Designing a nanobody against Darcynin

The target is Darcynin, from Pseudomonadota, possibly a single domain of it: MNTAPETVTLFMLVKANRSWLDASADERQRNIATHLAPLLTQYEGALRLRYFDTEFYSARISDIWIWEAANHAVWQGFTEALRDTPFWNDFFEIKEILQGVEAQHL

The starting binder is a nanobody, numbered sequentially along its chain: QVQLVESGGGLVQAGGSLRLSCAASESLSSFSTMGWFRQAPGPEREFVATINLQFNLLYYRNSVKGRFTISRDNAKNTVYLQMNNMKPEDTAVYYCAATRWYAVKLAGPWEYWGQGTQVTVSS

Co-folded model of the target and the binder:
């Protein structure tokens, strides 16, 4: 087989906690800049993020964060670092992390 | 179909200023990050400035820090690049780009591109 290693796609299903919901726009910006943006810069080229606000569609899941990582080692290293930030267990409750691959057919 | 249209380019003397505009065909809230790139005669497009539209996080190429400012007007679905104290090395075609992914600096891919606007800085 002559294919490059496939990226790993992770769907992180989360529920925002009061600490995030009650934060001001400035507080949210400060926390993103302090804790999340540096990690995304560290993994630039190997990890990217797309996020969706789902609060209008689900009471259980307020947001879905879609991560694409170059490989499992990148994902492991990133999540080890993310666990040390308020984003892992203070601002959001992580309900589930799903791994998938892009479907070729339905 | 997302379309980005740049305007505001032209000829300016060294030390002068220009403001570029990038009008998007849909709400800026549909994107995560927008930015400006430039290409001089030669190899590649280079990063100039980016803005994360949800958190207002700004990022600049080192050579333009303090001279260029990226900003936006949500009501007009437009992102701007204010270029002050311009230098001959700023001469390039400037491109607006957007993505629905969080992008920091050059991290891509950038999904949508404008056609470009020429900026020429004379001595």
């Amino acid at each position: 087989m002559n294919t490059a290693p496939e990226t790993v796609t992770l769907f992180m299903l989360v529920k925002a906690n009061r600490s995030w919901l009650d934060a001001s726009a400035d507080e949210r910006q400060r926390n993103i800049a302090t804790h999340l943006a540096p990690l995304l810069t560290q993994y630039e080229g190997a990890l990217r993020l797309r996020y969706f606000d789902t609060e209008f569609y689900s009471a259980r899941i307020s947001d879905i964060w879609i991560w694409e990582a170059a490989n499992h080692a990148v994902w492991q290293g990133f999540t080890e670092a993310l666990r040390d930030t308020p984003f892992w267990n203070d601002f959001f409750e992580i309900k589930e992390i799903l791994q998938g691959v892009e479907a070729q057919h339905l | 179909q997302v379309q980005l249209v740049e305007s505001g380019g032209g000829l300016v003397q060294a030390g002068g200023s220009l403001r570029l505009s990038c009008a998007a065909s849909e709400s800026l809230s549909s994107f995560s990050t927008m930015g400006w790139f430039r290409q001089a005669p030669g190899p590649e497009r280079e990063f100039v400035a980016t803005i994360n539209l949800q958190f207002n996080l700004l990022y600049y190429r080192n050579s333009v820090k303090g001279r260029f400012t990226i900003s936006r007007d949500n009501a007009k679905n437009t992102v701007y690049l204010q270029m002050n104290n311009m230098k001959p090395e700023d001469t390039a075609v400037y491109y607006c780009a957007a993505t629905r992914w969080y992008a920091v600096k050059l991290a891509g891919p950038w999904e949508y591109w404008g056609q470009g606007t020429q900026v020429t800085v004379s001595s």

All structures and changes in binding here are computed predictions, not laboratory measurements.

1. The first mutation is Y59D, in the binder's CDR2, where Tyr59 grazes target Thr41. The variant shows a gain in predicted affinity and becomes the baseline. Asp59 has no steady contact with the target, while nearby binder Leu57 now rests against target Gln29. The benefit may be indirect, through a shift in how CDR2 sits.

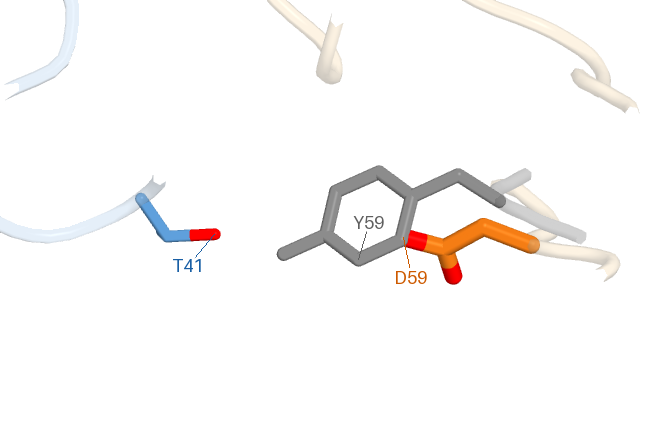
Y59D beside target Thr41, with the old side chain in gray, the new one in orange and target residues in blue. Dashes in these pictures mark polar contacts in a single prediction; the text goes by what most predictions agree on, which may be fewer bonds.

2. Next comes Q54N+Y102F. In CDR2, Gln54 lightly touches target Tyr51; in CDR3, Tyr102 lies against target Leu40 and Leu49 and forms a backbone-to-backbone hydrogen bond with Leu49. The mutant's predicted binding is diminished, so the baseline stays. Both new residues keep the old contacts, but elsewhere binder Val104 moves from target Glu44 to Ala37, and binder Pro109 settles against target Arg48. Binder Leu106 loses its backbone hydrogen bond to Glu44, and binder Leu57 leaves target Gln29. The loops seem to shift, though this round cannot say which mutation is responsible.

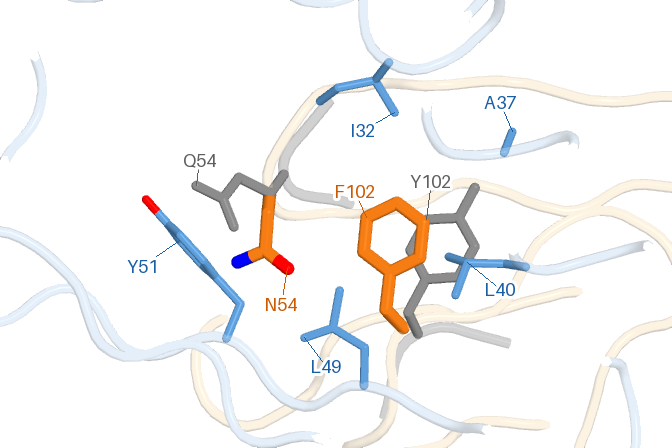
Q54N+Y102F with target Ile32, Ala37, Leu40, Leu49 and Tyr51.

3. Q54L+L57M changes CDR2, where Gln54 brushes target Tyr51 and Leu57 sits against Gln29 and Ile32 on a target helix. This binder is predicted to be a far weaker hit than the baseline and is dropped. It cannot be placed reliably on the target, so there are no new contacts to interpret. Losing the polar amide at 54 or the branched shape at 57 could each be costly.

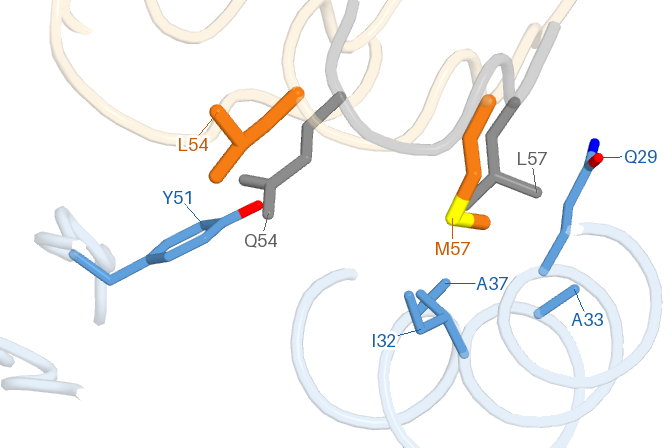
Q54L+L57M with target Gln29, Ile32, Ala33, Ala37 and Tyr51.

4. Y102T replaces the CDR3 ring that lies against target Leu40 and Leu49. The variant shows a large loss of predicted affinity and is set aside. No dependable model of the complex emerges. Threonine is short and branches close to the backbone, so it probably cannot cover the hydrophobic surface that the ring reaches.

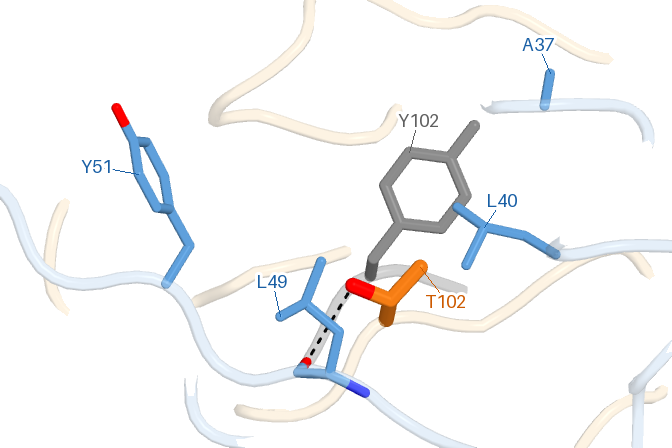
Y102T with target Ala37, Leu40, Leu49 and Tyr51.

5. V104H alters a CDR3 valine that leans on Glu44, in a target loop. The mutant's modelled binding is greatly diminished, and valine stays. His104 finds no lasting contact, and binder Leu106 loses its backbone hydrogen bond to Glu44. In CDR2, Asn56 and Leu57 both let go of target Gln29. A larger, more polar ring may fit poorly here and disturb the seating of both loops.

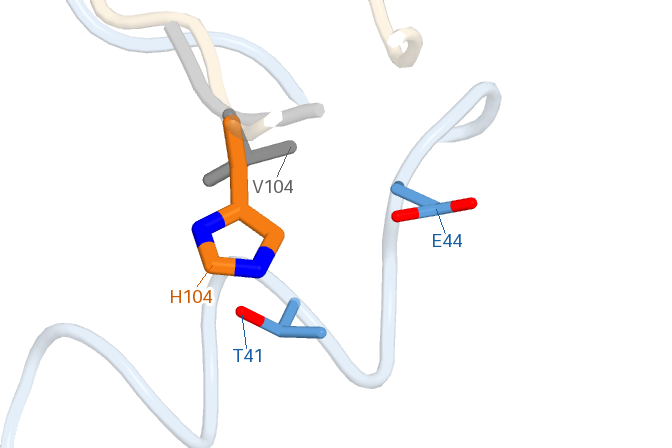
V104H near target Thr41 and Glu44.

6. S32I+N52L puts hydrophobic side chains at binder Ser32 in CDR1 and Asn52 in CDR2, neither of which steadily touches the target in the baseline. The result is a far weaker predicted hit and is not kept. Its position on the target is uncertain. These small polar residues may support the shapes of the loops, but the pair does not separate their roles.

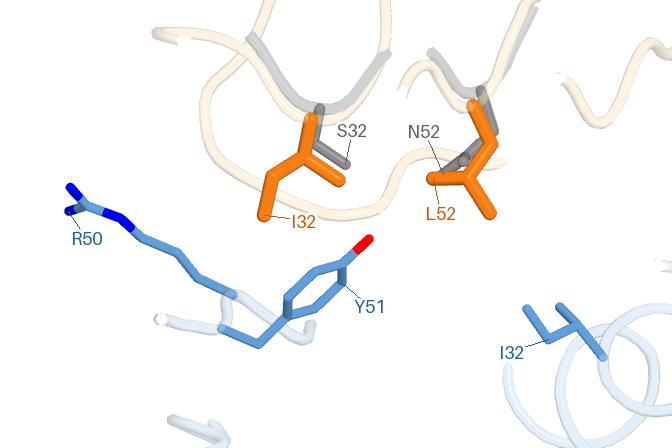
S32I+N52L with target Ile32, Arg50 and Tyr51.

7. F55L+Y102S changes two aromatic residues. Binder Phe55 contacts target Ile32 and makes a backbone hydrogen bond to target Gln29, while binder Tyr102 covers target Leu40 and Leu49. Predicted affinity falls sharply, and the baseline stands. No trustworthy arrangement of the complex is found. As in round 4, losing the ring at 102 may be enough to explain this, so the effect of F55L remains unknown.

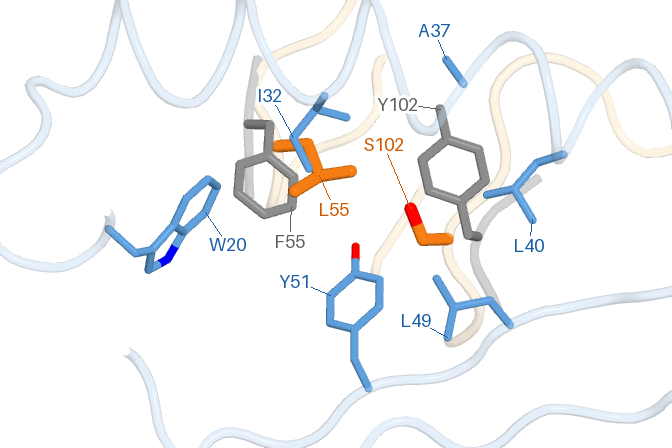
F55L+Y102S, overlaid on the earlier design's pose, with target Trp20, Ile32, Leu40, Leu49 and Tyr51.

8. N52T changes only binder Asn52, which has no stable contact with the target. The mutant's computed binding is greatly diminished, so asparagine is retained. Thr52 does not engage the target either, yet binder Leu57 loses target Gln29 and binder Val104 loses target Glu44. Such effects at a distance suggest that Asn52 helps organize the binding loops.

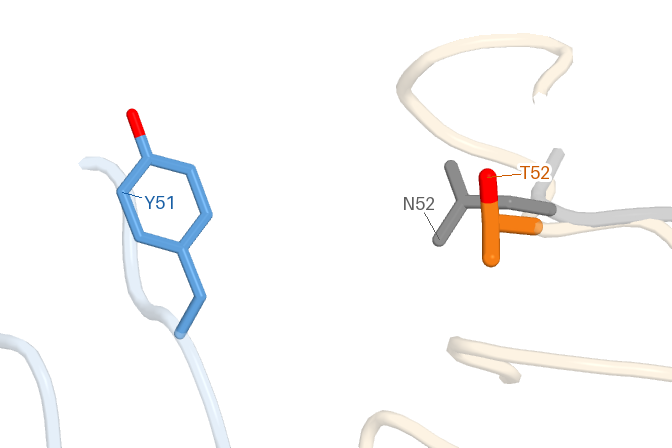
N52T with target Tyr51.

9. S32L enlarges binder Ser32, another residue without a steady partner on the target. This binder is expected to be a much weaker hit than the baseline and is discarded. It has no reliable placement. Read alongside round 6, this suggests that the CDR1 position has little tolerance for hydrophobic bulk.

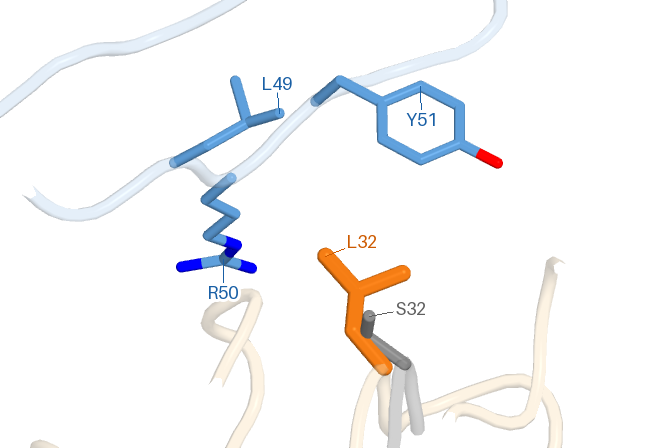
S32L with target Leu49, Arg50 and Tyr51.

10. S32I+R100Y pairs a mutation at that same serine with one in CDR3, where Arg100 lies against target Arg50 despite their shared positive charge. The variant shows a large loss of predicted affinity, and neither mutation is kept. The modelled complex is too uncertain to read. Removing a like-charge pair sounds helpful, but bulk at binder position 32 could mask any benefit, so Arg100 cannot be judged separately.

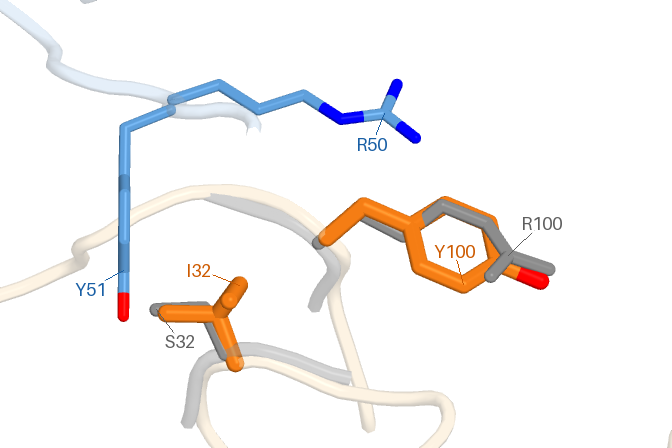
S32I+R100Y with target Arg50 and Tyr51.

11. Q54N, now alone, shortens by one methylene the binder glutamine that skims target Tyr51. The mutant's predicted binding is greatly diminished, and Gln54 stays. Asn54 holds no steady contact. Binder Pro109 gains target Arg48, but binder Leu57 loses target Gln29, and binder Val104 and Leu106 lose contacts with target Glu44. The resemblance to round 2 suggests that glutamine's reach helps seat the binder. The contacts do not clearly explain why the loss is milder when Y102F is also present.

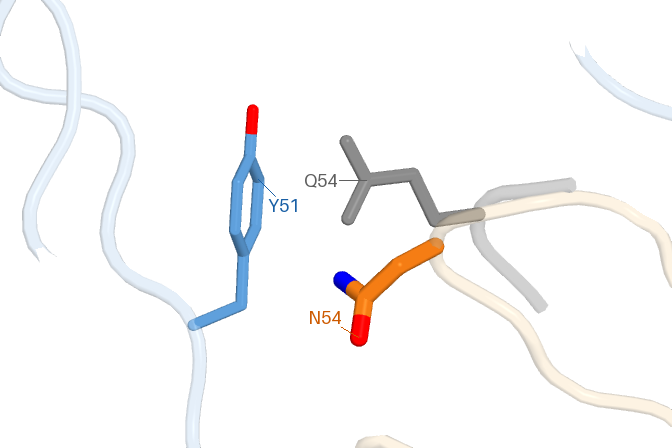
Q54N beside target Tyr51.

12. K105E+P109S changes CDR3, where Lys105 makes a backbone hydrogen bond to target Glu44 and Pro109 only just reaches target Arg48. This binder is predicted to be a far stronger hit and becomes the baseline, now Y59D+K105E+P109S. Glu105 keeps the backbone bond, and Ser109 both rests against Glu44 and hydrogen-bonds to it, although binder Tyr102 loses its packing with target Leu49. Serine can donate hydrogen bonds where proline cannot, which plausibly suits the carboxylate. Still, the mutations arrive together, and neither can take the credit alone.

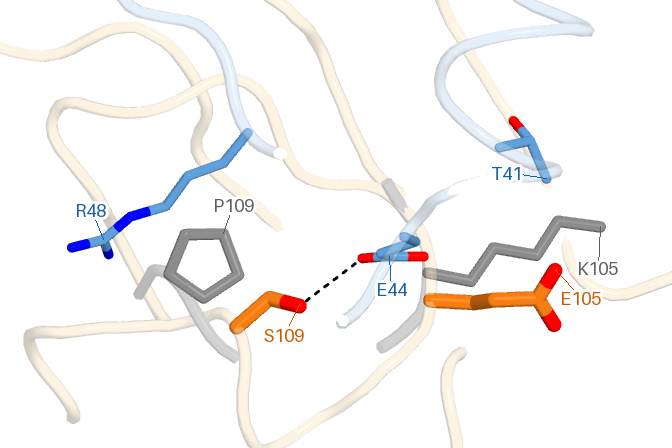
K105E+P109S with target Thr41, Glu44 and Arg48.

13. Y102D+L106I also falls in CDR3. Tyr102 contacts target Leu40 and pairs with the backbone of target Leu49, while Leu106 lies against target Glu44 and bonds to it through its backbone. Predicted affinity drops steeply, and the variant is dropped. No binding geometry can be assigned with confidence. A charged aspartate probably suits the leucine patch poorly, and isoleucine's branching may also strain the loop around Glu44.

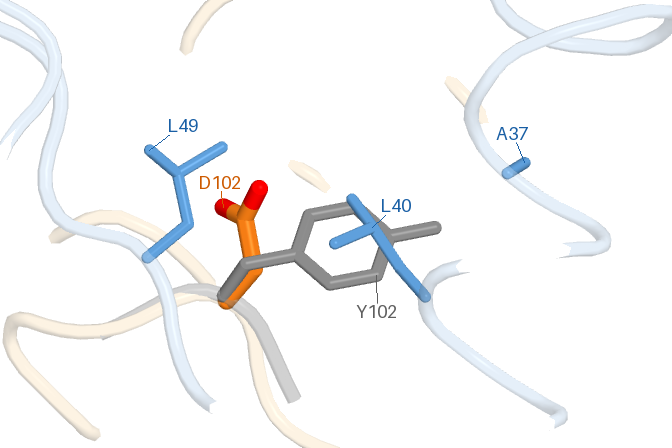
Y102D, with the variant overlaid on the earlier design's pose, near target Ala37, Leu40 and Leu49.

14. A103V+S109H enlarges two binder residues near target Glu44: Ala103 touches it faintly, and Ser109 sits against it with a hydrogen bond. The mutant's modelled binding is greatly diminished, leaving the baseline unchanged. Val103 remains marginal, while His109 meets target Gly45 and makes no bond to Glu44. Binder Leu57 gains target Ile32, and binder Phe55 loses target Tyr51. The missing serine bond is a likely cause, though crowding by valine is not excluded.

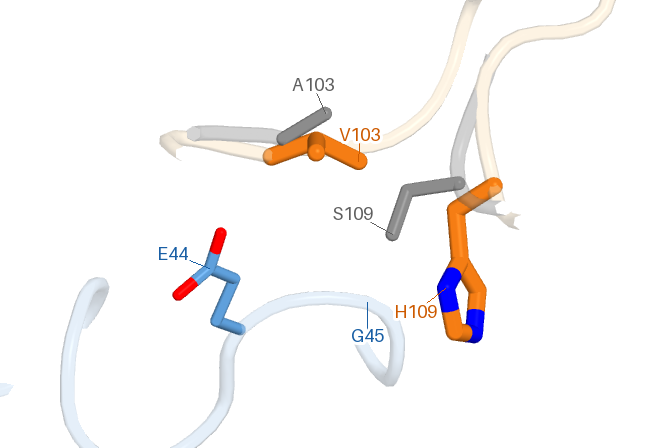
A103V+S109H with target Glu44 and Gly45, the old binder overlaid on the new pose.

15. Y102F+V104R removes the hydroxyl from binder Tyr102, which engages target Leu40 and the Leu49 backbone, and replaces binder Val104, whose backbone bonds to target Glu44. The result is a far weaker predicted hit and is not carried forward. Phe102 now contacts target Leu40, Leu47, Arg48, Leu49 and Trp67, and its backbone pairs with Gly45 and Leu47 instead. Arg104 lies against target Thr41. In CDR2, Gln54 switches its hydrogen bond from the backbone of target Tyr51 to that of Leu49, and Phe55 trades Tyr51 for target Leu40 and a backbone bond to Gln29. The binder appears to slide along the target strand, so a well-surrounded ring need not signal a better design.

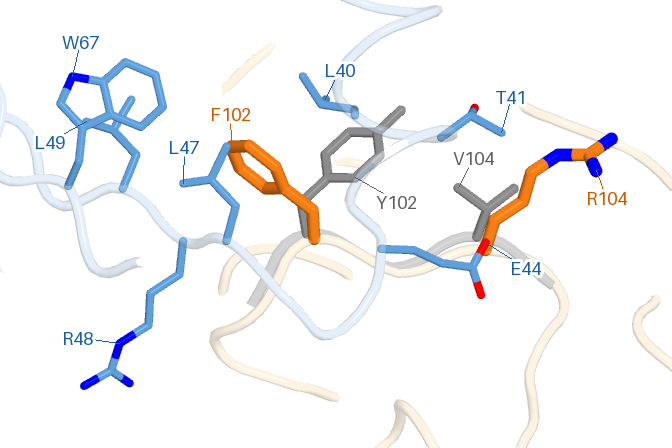
Y102F+V104R with target Leu40, Thr41, Glu44, Leu47, Leu49 and Trp67, the old binder overlaid on the new pose.

16. Y102V+L106R replaces the binder's ring on target Leu40 and its leucine on target Glu44. The variant shows a large loss of predicted affinity, and the baseline holds. Val102 and Arg106 only graze those respective partners. Binder Glu105 and Ser109 lose their hydrogen bonds to Glu44, and binder Gln54 loses its bond to target Tyr51, although binder Leu57 gains target Ile32 and Ala37. Valine is probably too short, and arginine may disrupt the loop despite having a charge complementary to Glu44.

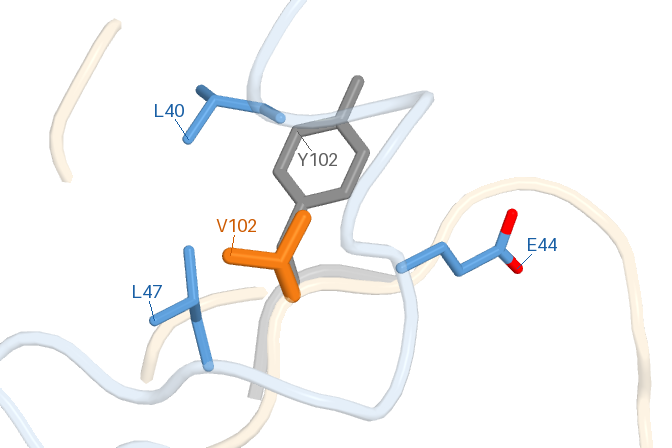
Y102V with target Leu40, Glu44 and Leu47, the old binder overlaid on the new pose.

17. D59F+W110Y changes Asp59 in CDR2 and Trp110 in CDR3, neither in steady contact with the target. The mutant's predicted binding is enhanced, and it becomes the baseline. Phe59 brushes target Thr41, while Tyr110 has no lasting target contact. Binder Tyr102 regains its packing with target Leu49, and binder Gln54 no longer nestles against target Tyr51, though it still bonds to that backbone. A subtle adjustment of the loops is plausible, but the contacts do not show which mutation helps.

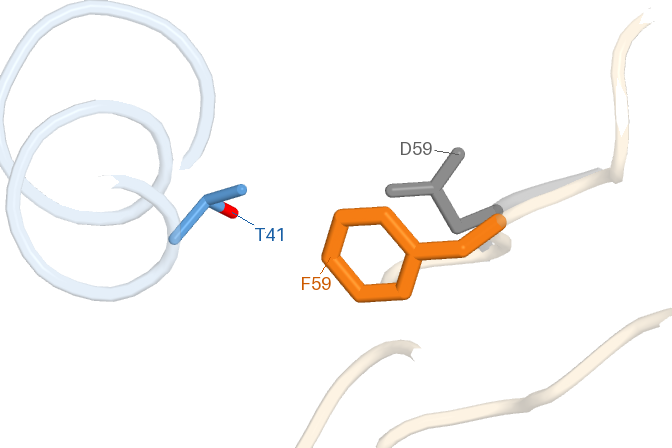
D59F beside target Thr41.

The best design overall comes from round 17. It carries Y59F+K105E+P109S+W110Y relative to the start, is predicted to bind far better, and has a confidently modelled interface.

Its sequence is: QVQLVESGGGLVQAGGSLRLSCAASESLSSFSTMGWFRQAPGPEREFVATINLQFNLLFYRNSVKGRFTISRDNAKNTVYLQMNNMKPEDTAVYYCAATRWYAVELAGSYEYWGQGTQVTVSS

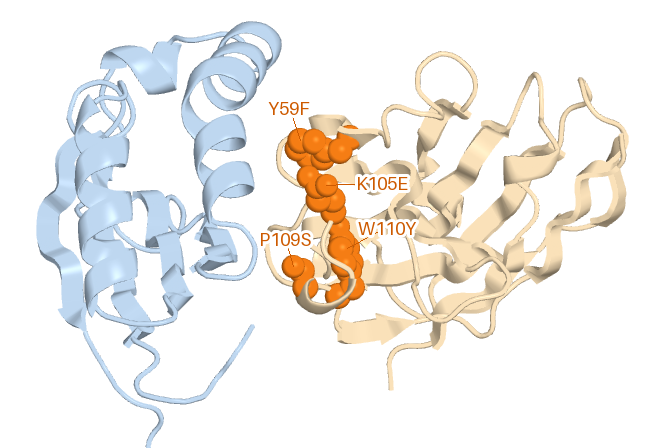
The whole final complex, with the target in pale blue, the binder in pale orange and side chains that differ from the start as orange spheres.

The predictions favor a binder whose CDR3 lies along the target strand from Arg48 to Tyr51. Binder Tyr102 covers target Leu40 and Leu49 and pairs with the Leu49 backbone. A large aromatic side chain seems preferred here, with tyrosine the best supported, although only threonine is tested against it in isolation. Binder Trp101 spreads over target Arg48, Leu49, Arg50 and Glu68, and binder Arg100 lies against Arg50, but neither is mutated on its own.

They also favor hydrogen-bond donors around target Glu44, supplied by the backbones of binder Val104, Glu105 and Leu106 and by a small polar Ser109. Aliphatic side chains at 104 and 106 go with this arrangement. Geometry appears to count for more than charge, since the best design tolerates Glu105 close to Glu44.

In CDR2, the favored design has Gln54 long enough to reach the backbone of target Tyr51, an aromatic Phe55 against target Ile32, Leu49 and Tyr51, a backbone bond from Asn56 to target Gln29, and Leu57 against target Ala33. Binder positions 59 and 110 are peripheral and allow some change.

The predictions argue against small or charged residues at binder position 102, histidine at 104, a shorter amide at 54, hydrophobic bulk at 32 and replacement of Asn52. The last two show that a residue without steady target contact is not necessarily free to change.